Side-chain substitutions in a minibinder against NusB

The target is the transcription antitermination protein NusB from Thiobacillus denitrificans.

Target sequence: MAGSRKVAREFTLQGIYAWMIGGADVTLIAANLKEDEQFKRADEAYFRTLLYGVLKEEDMLSSRIAPLLDRAVAELSPIERSILLIGAYELLHCPDVPWRVAINESVELAKKFGGTDGHKYINGVLDKLAQDVRAVEIEHAKKRD

Starting binder sequence: MLTMNQLKIIRLVFRFLRDLVKENGEEVSDSEDEIADKFVESLSEESFKEVEKLFKKHESKDLKRVRKLLQ

Folding the sequences together gives this model.
């Protein structure tokens, strides 16, 4: 029985942020996060999937996000960029996560850790990405309505 | 490259941020002040300096709650 994927996303965000601020070996980042008492609530396998996957594919994920932004990637706050990377990874590589869930969970991360309006921006960017990379899933959902 | 101590400090800051935002995302200043006071009191002088060092360079509105502690 896996723990919470929501908690796994929260710790992944923290790990990506640390990586962005000054860098560190991903195994060291993960080891530090596992010392948090709340980590036992997380789906650890999903945490590893997200953290290692995002950091491994950061360049590709950034290149998929960049055309959808109204500004340069470097102008994003570290939190905004980290959340977008997680959301993009889920939309591209996690088909067992429904597109609405991937977007909503990223929006919730932005509400919890981001600035006042960051969640609206996150929603808009990830919605654009989902229309491209989850088109079949979205079309099927429309037919069920 | 971040040291292990710096990684631990970042973890503590994120724990503080989680504590500020409850189940419905409510932002109550009195509650925030109490949580902030407990967080600051939990830090050694060296840890507080590390928070300042790590987060002062990031002038991001996303972490404005943390920056208020540094003032």
């Amino acid at each position: 029985m896996a723990g919470s994927r929501k908690v796994a996303r929260e710790f992944t965000l923290q790990g990506i942020y640390a990586w962005m601020i000054g860098g560190a070996d991903v195994t060291l980042i993960a080891a530090n996060l596992k010392e948090d008492e709340q980590f036992k609530r997380a789906d650890e396998a999903y945490f590893r999937t997200l953290l290692y996957g995002v950091l491994k594919e950061e360049d590709m994920l950034s290149s998929r996000i960049a055309p959808l932004l109204d500004r340069a990637v470097a102008e994003l706050s570290p939190i905004e960029r980290s959340i977008l990377l997680i959301g993009a990874y889920e939309l591209l590589h996690c088909p067992d996560v429904p597109w609405r869930v991937a977007i909503n969970e990223s929006v919730e991360l932005a509400k919890k850790f981001g600035g006042t309006d960051g969640h609206k921006y996150i929603n808009g960017v990830l919605d654009k990405l989902a229309q491209d990379v989850r088109a079949v899933e979205i079309e099927h959902a429309k037919k069920r309505d | 490259m971040l040291t292990m101590n710096q990684l631990k400090i970042i973890r503590l800051v994120f724990r503080f941020l989680r504590d500020l935002v409850k189940e419905n995302g409510e932002e109550v200043s009195d509650s925030e002040d109490e949580i902030a006071d407990k967080f600051v009191e939990s830090l050694s002088e060296e840890s507080f300096k590390e928070v300042e060092k790590l987060f002062k360079k990031h002038e991001s509105k996303d972490l404005k709650r943390v920056r208020k502690l540094l003032q």

All structures and changes in binding described here are computed predictions, unconfirmed by measurement.

The first mutant, D33K, is predicted to leave the binder's hold on the target much tighter than that of the starting design. D33, in the binder's second helix, makes no lasting contact, whereas K33 lies against target F113 and G114 and hydrogen-bonds to the G114 backbone. Lysine has the reach and the donor group to engage a backbone carbonyl, both of which aspartate lacks. The binder also shifts: its D30 gains hydrogen bonds to target T116, while its F55 and H58 leave target Y17 and I21. The benefit may therefore owe something to the whole new seating. This mutant becomes the running best.

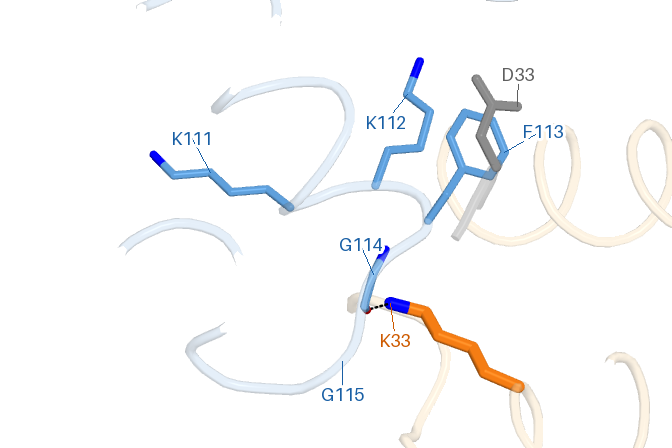
D33K near target K111 through G115, with the old binder laid onto the new pose; the old side chain is gray, the new one orange and the target's residues blue. Here and below, any dashes link polar atoms that lie close in one sampled model; the discussion ignores those that don't recur across predictions.

Carrying L7Y+K22Q, the modelled complex appears far less stable than the running best. Both positions are in the binder's first helix. L7 nestles among target A24, L28, I29 and N32, while K22 has no steady partner. The mutant cannot be placed reliably on the target, so its contacts are unknown. A plausible reading is that tyrosine is too large and polar for the leucine's niche, although the two substitutions are not separated. Neither is kept.

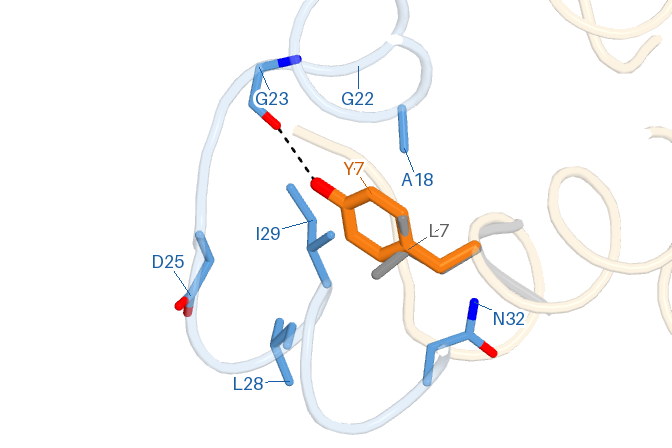
L7Y among target A18, L28, I29 and N32.

F14D is a large predicted loss for binding. In the running best, F14 projects from the first helix into a patch formed by target Q14, Y17, I79 and F113. No dependable arrangement emerges for the mutant, but here a single substitution is responsible. Aspartate removes the ring and offers a charge that is costly to strip of water, which probably explains why it suits this largely nonpolar surface so poorly. The binder retains F14.

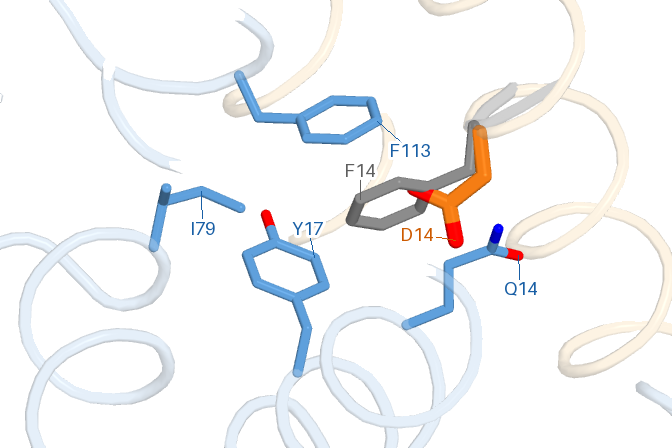
F14D laid onto the earlier design's pose, with target Q14, Y17, I79 and F113.

For binding to the target, I10W+R18Y is computed to be very harmful. Before the change, binder I10 touches target A18, and binder R18, two turns along the same helix, forms a salt bridge with target D36 and rests against Q38. Afterward the binder's position is uncertain. Tryptophan may crowd the space beside the alanine, and tyrosine cannot supply the salt bridge, but either substitution or both could cause the loss. The pair is dropped.

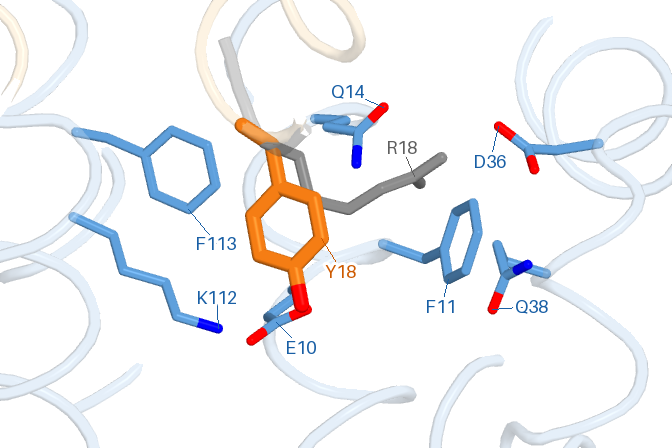
R18Y with surrounding target residues, including Q14, D36, Q38 and F113.

The I10N+D30L mutant shows sharply reduced binding in the prediction and is also set aside. With no trustworthy model of its complex, only the old contacts offer clues. Asparagine puts a polar amide where binder I10 meets the methyl group of target A18. In the second helix, leucine removes the carboxylate with which binder D30 can hydrogen-bond to the side chain and backbone of target T116. Each substitution seems mismatched to its partner, though their separate costs are unknown.

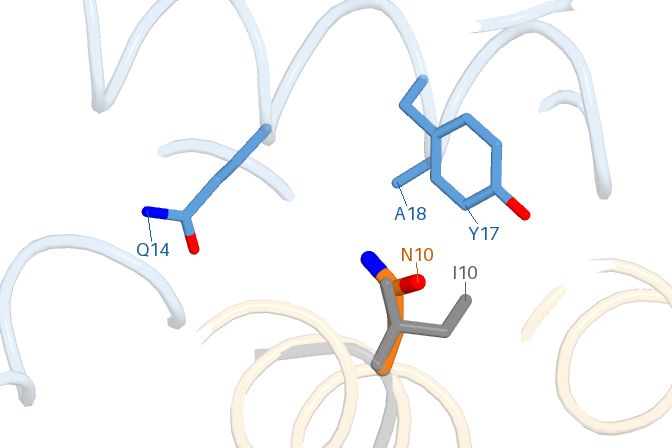
I10N beside target Q14, Y17 and A18.

K33R leaves the binder's predicted hold about as it is in the running best. Arginine still lies against target F113 and hydrogen-bonds to that residue's backbone in place of the G114 backbone. Elsewhere, binder D37 gains a hydrogen bond to target Y17, and binder R18 parts from target Q38. Either long, positively charged donor appears able to serve this stretch of backbone. With no advantage from the exchange, K33 stays.

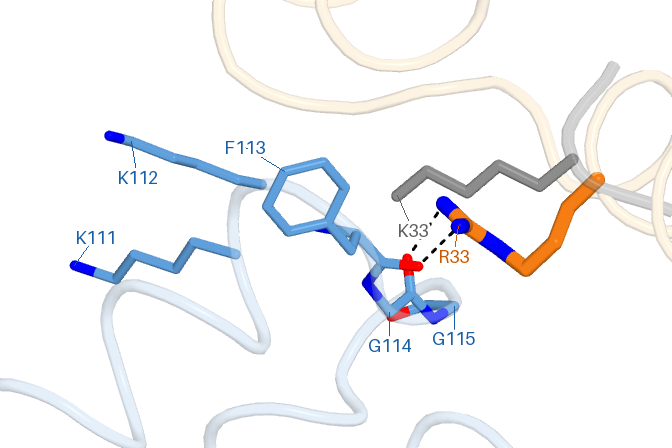
K33R alongside target K111, K112, F113, G114 and G115.

With F14L+D30G, the computed complex appears much less stable than the running best, and its geometry is unresolved. Leucine keeps binder position 14 nonpolar but offers less surface than phenylalanine to target Y17, I79 and F113. Glycine removes the side chain that engages target T116 and may also loosen the binder's second helix. Because the substitutions come together, the result does not show that leucine alone would fail. Neither is carried forward.

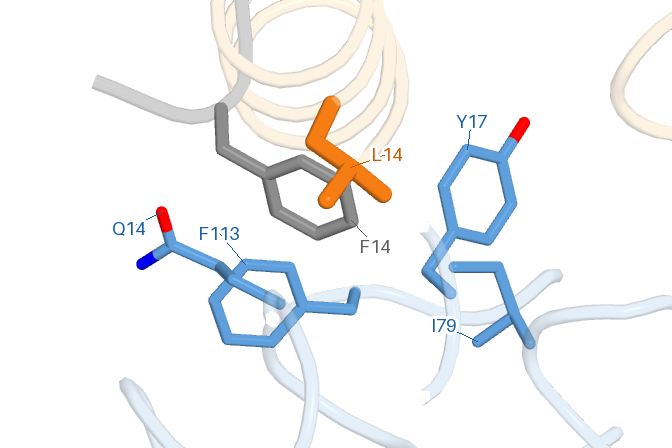
F14L facing target Q14, Y17, I79 and F113.

M1H+R11F is a heavy loss for predicted binding. Binder R11, in the first helix, hydrogen-bonds to both the side chain and backbone of target N32 and forms a salt bridge with E35. F11 touches target Q14, A18, N32 and L33 but can make none of those polar links. At the binder's N terminus, H1 gains a hydrogen bond to the backbone of target G23 while giving up methionine's contact with A24. Binder L2 and L7 also lose their backbone hydrogen bonds to the target. The new packing, even with a new salt bridge from binder K8 to target E35, apparently cannot replace the lost network, and the running best stands.

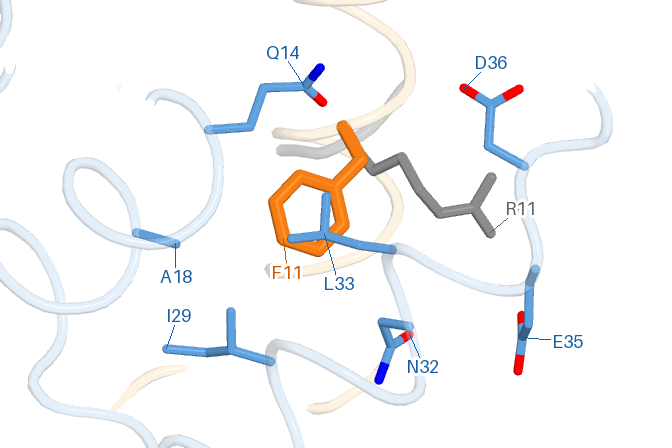
R11F amid target Q14, A18, N32, L33 and E35.

For binding to the target, D37F+R65E is predicted to be highly beneficial. D37, in the binder's second helix, only grazes target Y17. F37 settles against target Y17, I79 and F113, joining binder F14 on the same patch, and binder E41 now contacts and hydrogen-bonds to target Y17. Position 65, in the fourth helix, has no steady contact as either arginine or glutamate. Replacing a charge with a ring beside a hydrophobic surface is thus the likelier explanation, although no mutant isolates it. Both substitutions enter the running best.

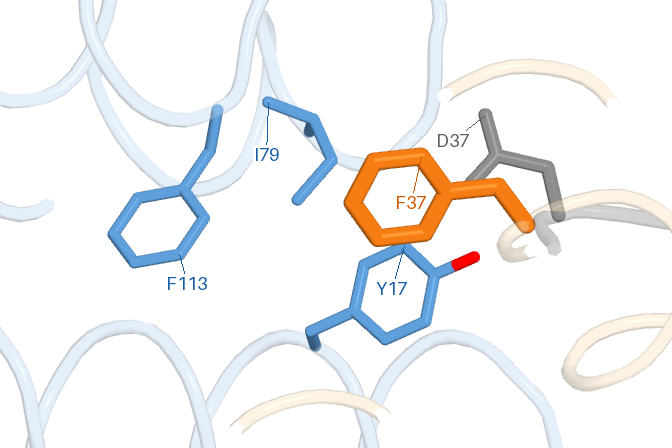
D37F with target Y17, I79 and F113.

The V21Y+K22D mutant shows improved predicted binding. Both residues lie near the end of the binder's first helix. Tyrosine rests against target K112, as valine does, while D22 forms a salt bridge with that lysine where K22 has no stable contact. Reversing the charge plausibly makes the binder a better neighbor for the lysine's amino group, and the ring may cover more of its hydrocarbon stem. The credit cannot be divided, and the pair is carried forward in the new running best.

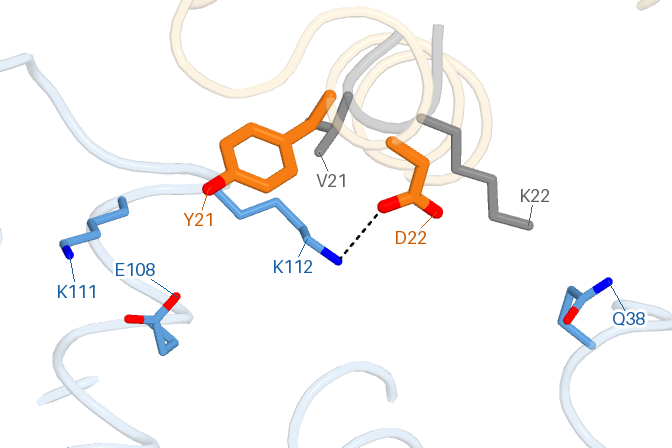
V21Y+K22D near target Q38, E108, K111 and K112.

I10W+E26Y is expected to leave the binder's hold far looser than in the running best. W10 reaches beyond target A18 to Y17 and I21, but binder L2 loses its contact with target A18 and its backbone hydrogen bond to G23. In a binder loop, E26 has a marginal contact with target K111 that Y26 does not maintain. Although binder R11 gains a salt bridge to target D36, the bulky indole may be displacing the binder's N terminus. Both mutants containing I10W fare badly, which casts suspicion on it without isolating it. The pair is rejected.

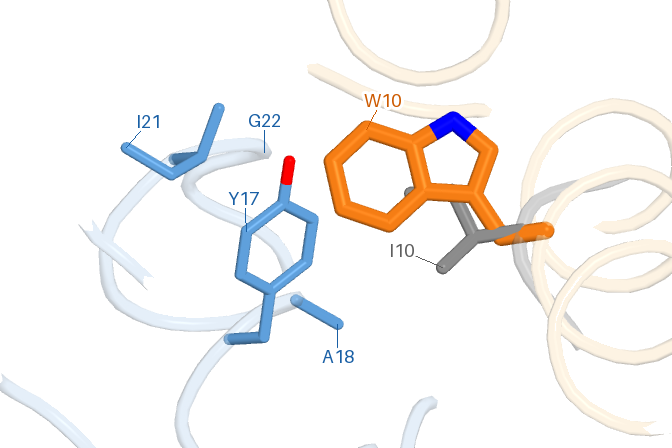
I10W next to target Y17, A18, I21 and G22.

Carrying R15L+L17Y, the predicted complex appears far less stable than the running best. In the binder's first helix, R15 merely brushes target D36, while L17 leans on target F113. The mutant has no reliable placement from which to read new contacts. Tyrosine may fit poorly beside target F113, which binder F14, K33 and F37 also surround, and losing a positive charge near target D36 could contribute. Neither substitution is retained.

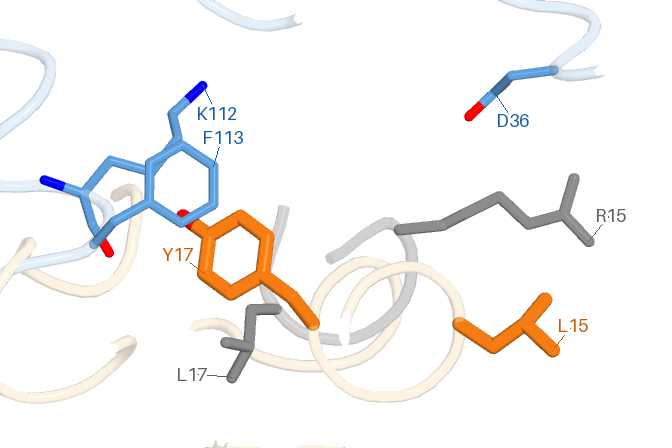
R15L+L17Y laid onto the earlier design's pose, with target D36, K112 and F113.

R18L+Y21Q is roughly binding-neutral in the prediction. L18 gives up the salt bridge to target D36 and meets F113 instead, while binder R15 takes over both that bridge and the contact with target Q38. Q21 stays against target K112 and adds a hydrogen bond to its backbone. A neighboring arginine thus seems able to compensate for the missing one, so a contact can matter even when the residue making it is replaceable. The running best keeps R18 and Y21.

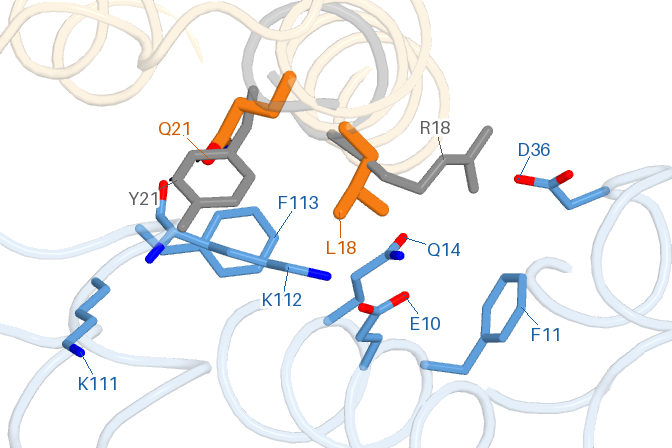
R18L+Y21Q with target residues including Q14, D36, K112 and F113.

For binding to the target, R15K is computed to be inconsequential. Lysine, like arginine, makes only glancing contact with target D36, and it preserves the positive charge at this edge of the interface. Binder I10 slips away from target A18, as it also does in the preceding mutant, without an evident penalty. R15 remains.

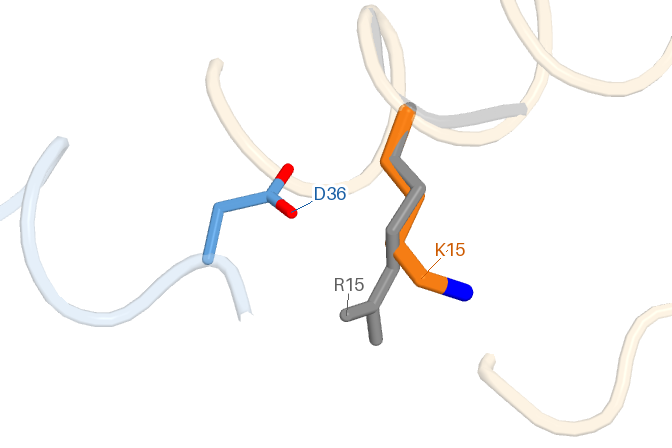
R15K beside target D36.

The L7S+V40L mutant shows greatly reduced binding in the model. S7 keeps the backbone hydrogen bond to target N32 but loses leucine's packing against A24, L28, I29 and N32. Nearby, binder M4 leaves target L28, and binder L2 loses its hydrogen bond to target G23. Position 40, in the second helix, touches target Y17 as either valine or leucine. The contacts therefore point to the vacated hydrophobic niche as the probable cause, one that gains elsewhere, such as a hydrogen bond from binder Y21 to target E108, do not offset. Both substitutions are discarded.

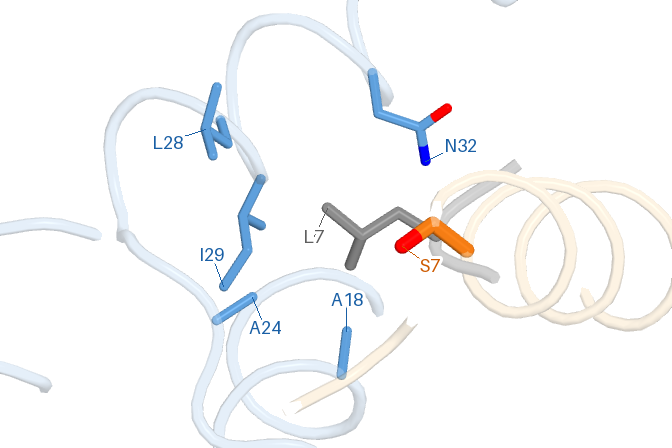
L7S among target A18, A24, L28, I29 and N32.

E26K leaves the predicted hold on the target essentially unchanged. The glutamate in this binder loop only skims target K111, and lysine finds no regular partner. Even a charge reversal seems to matter little so far out on the rim, and E26 is kept.

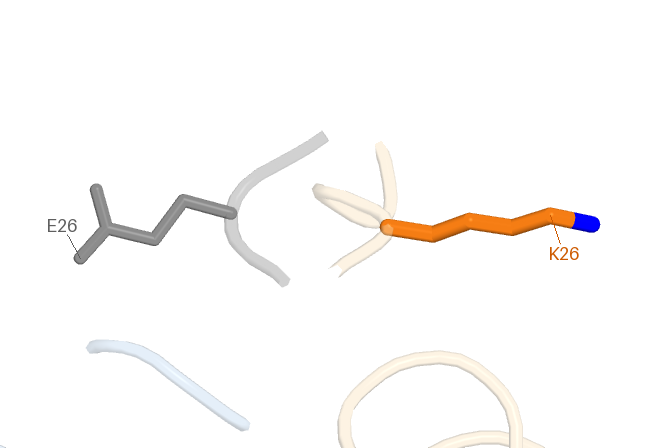
E26K with the old binder laid onto the new pose and no target residue close enough to be drawn.

The best design overall carries V21Y+K22D+D33K+D37F+R65E. It is predicted to bind far better than the starting design, and its interface is modelled with confidence.

Final binder sequence: MLTMNQLKIIRLVFRFLRDLYDENGEEVSDSEKEIAFKFVESLSEESFKEVEKLFKKHESKDLKEVRKLLQ

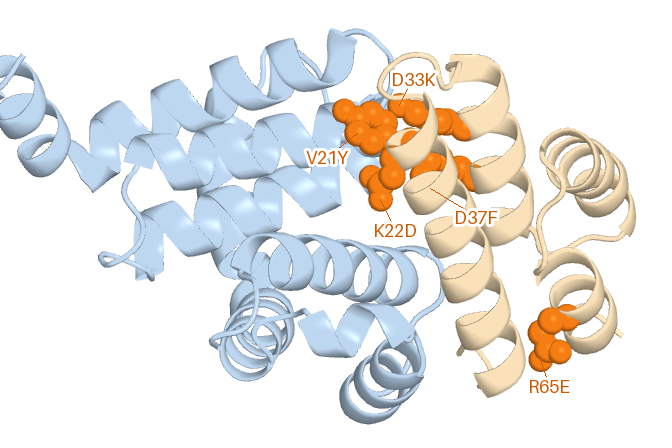
The whole final complex, with the target pale blue, the binder pale orange and the side chains that differ from the start as orange spheres.

The predictions favor a binder that covers the target's Y17, I79 and F113 patch with aromatic rings at positions 14 and 37, flanked by leucine at 17. A second nonpolar anchor, leucine at binder position 7, fits among target A24, L28 and I29, while position 10 appears best left as a moderately sized aliphatic residue.

Around these anchors, the favored polar residues have specific partners: arginine at binder position 11 for target N32 and E35, aspartate at 30 for target T116, and lysine or arginine at 33 for the backbone around target F113 and G114. An arginine at binder position 18 or 15 can pair with target D36, and aspartate at 22, with tyrosine or glutamine at 21, suits target K112. Binder position 26 tolerates either charge.

The clearest thing to avoid is aspartate in place of the ring at binder position 14. On the less direct evidence of paired substitutions, the predictions also disfavor tyrosine or serine at 7, tryptophan or asparagine at 10, tyrosine at 17, and removal of the hydrogen-bonding side chains at 11 and 30.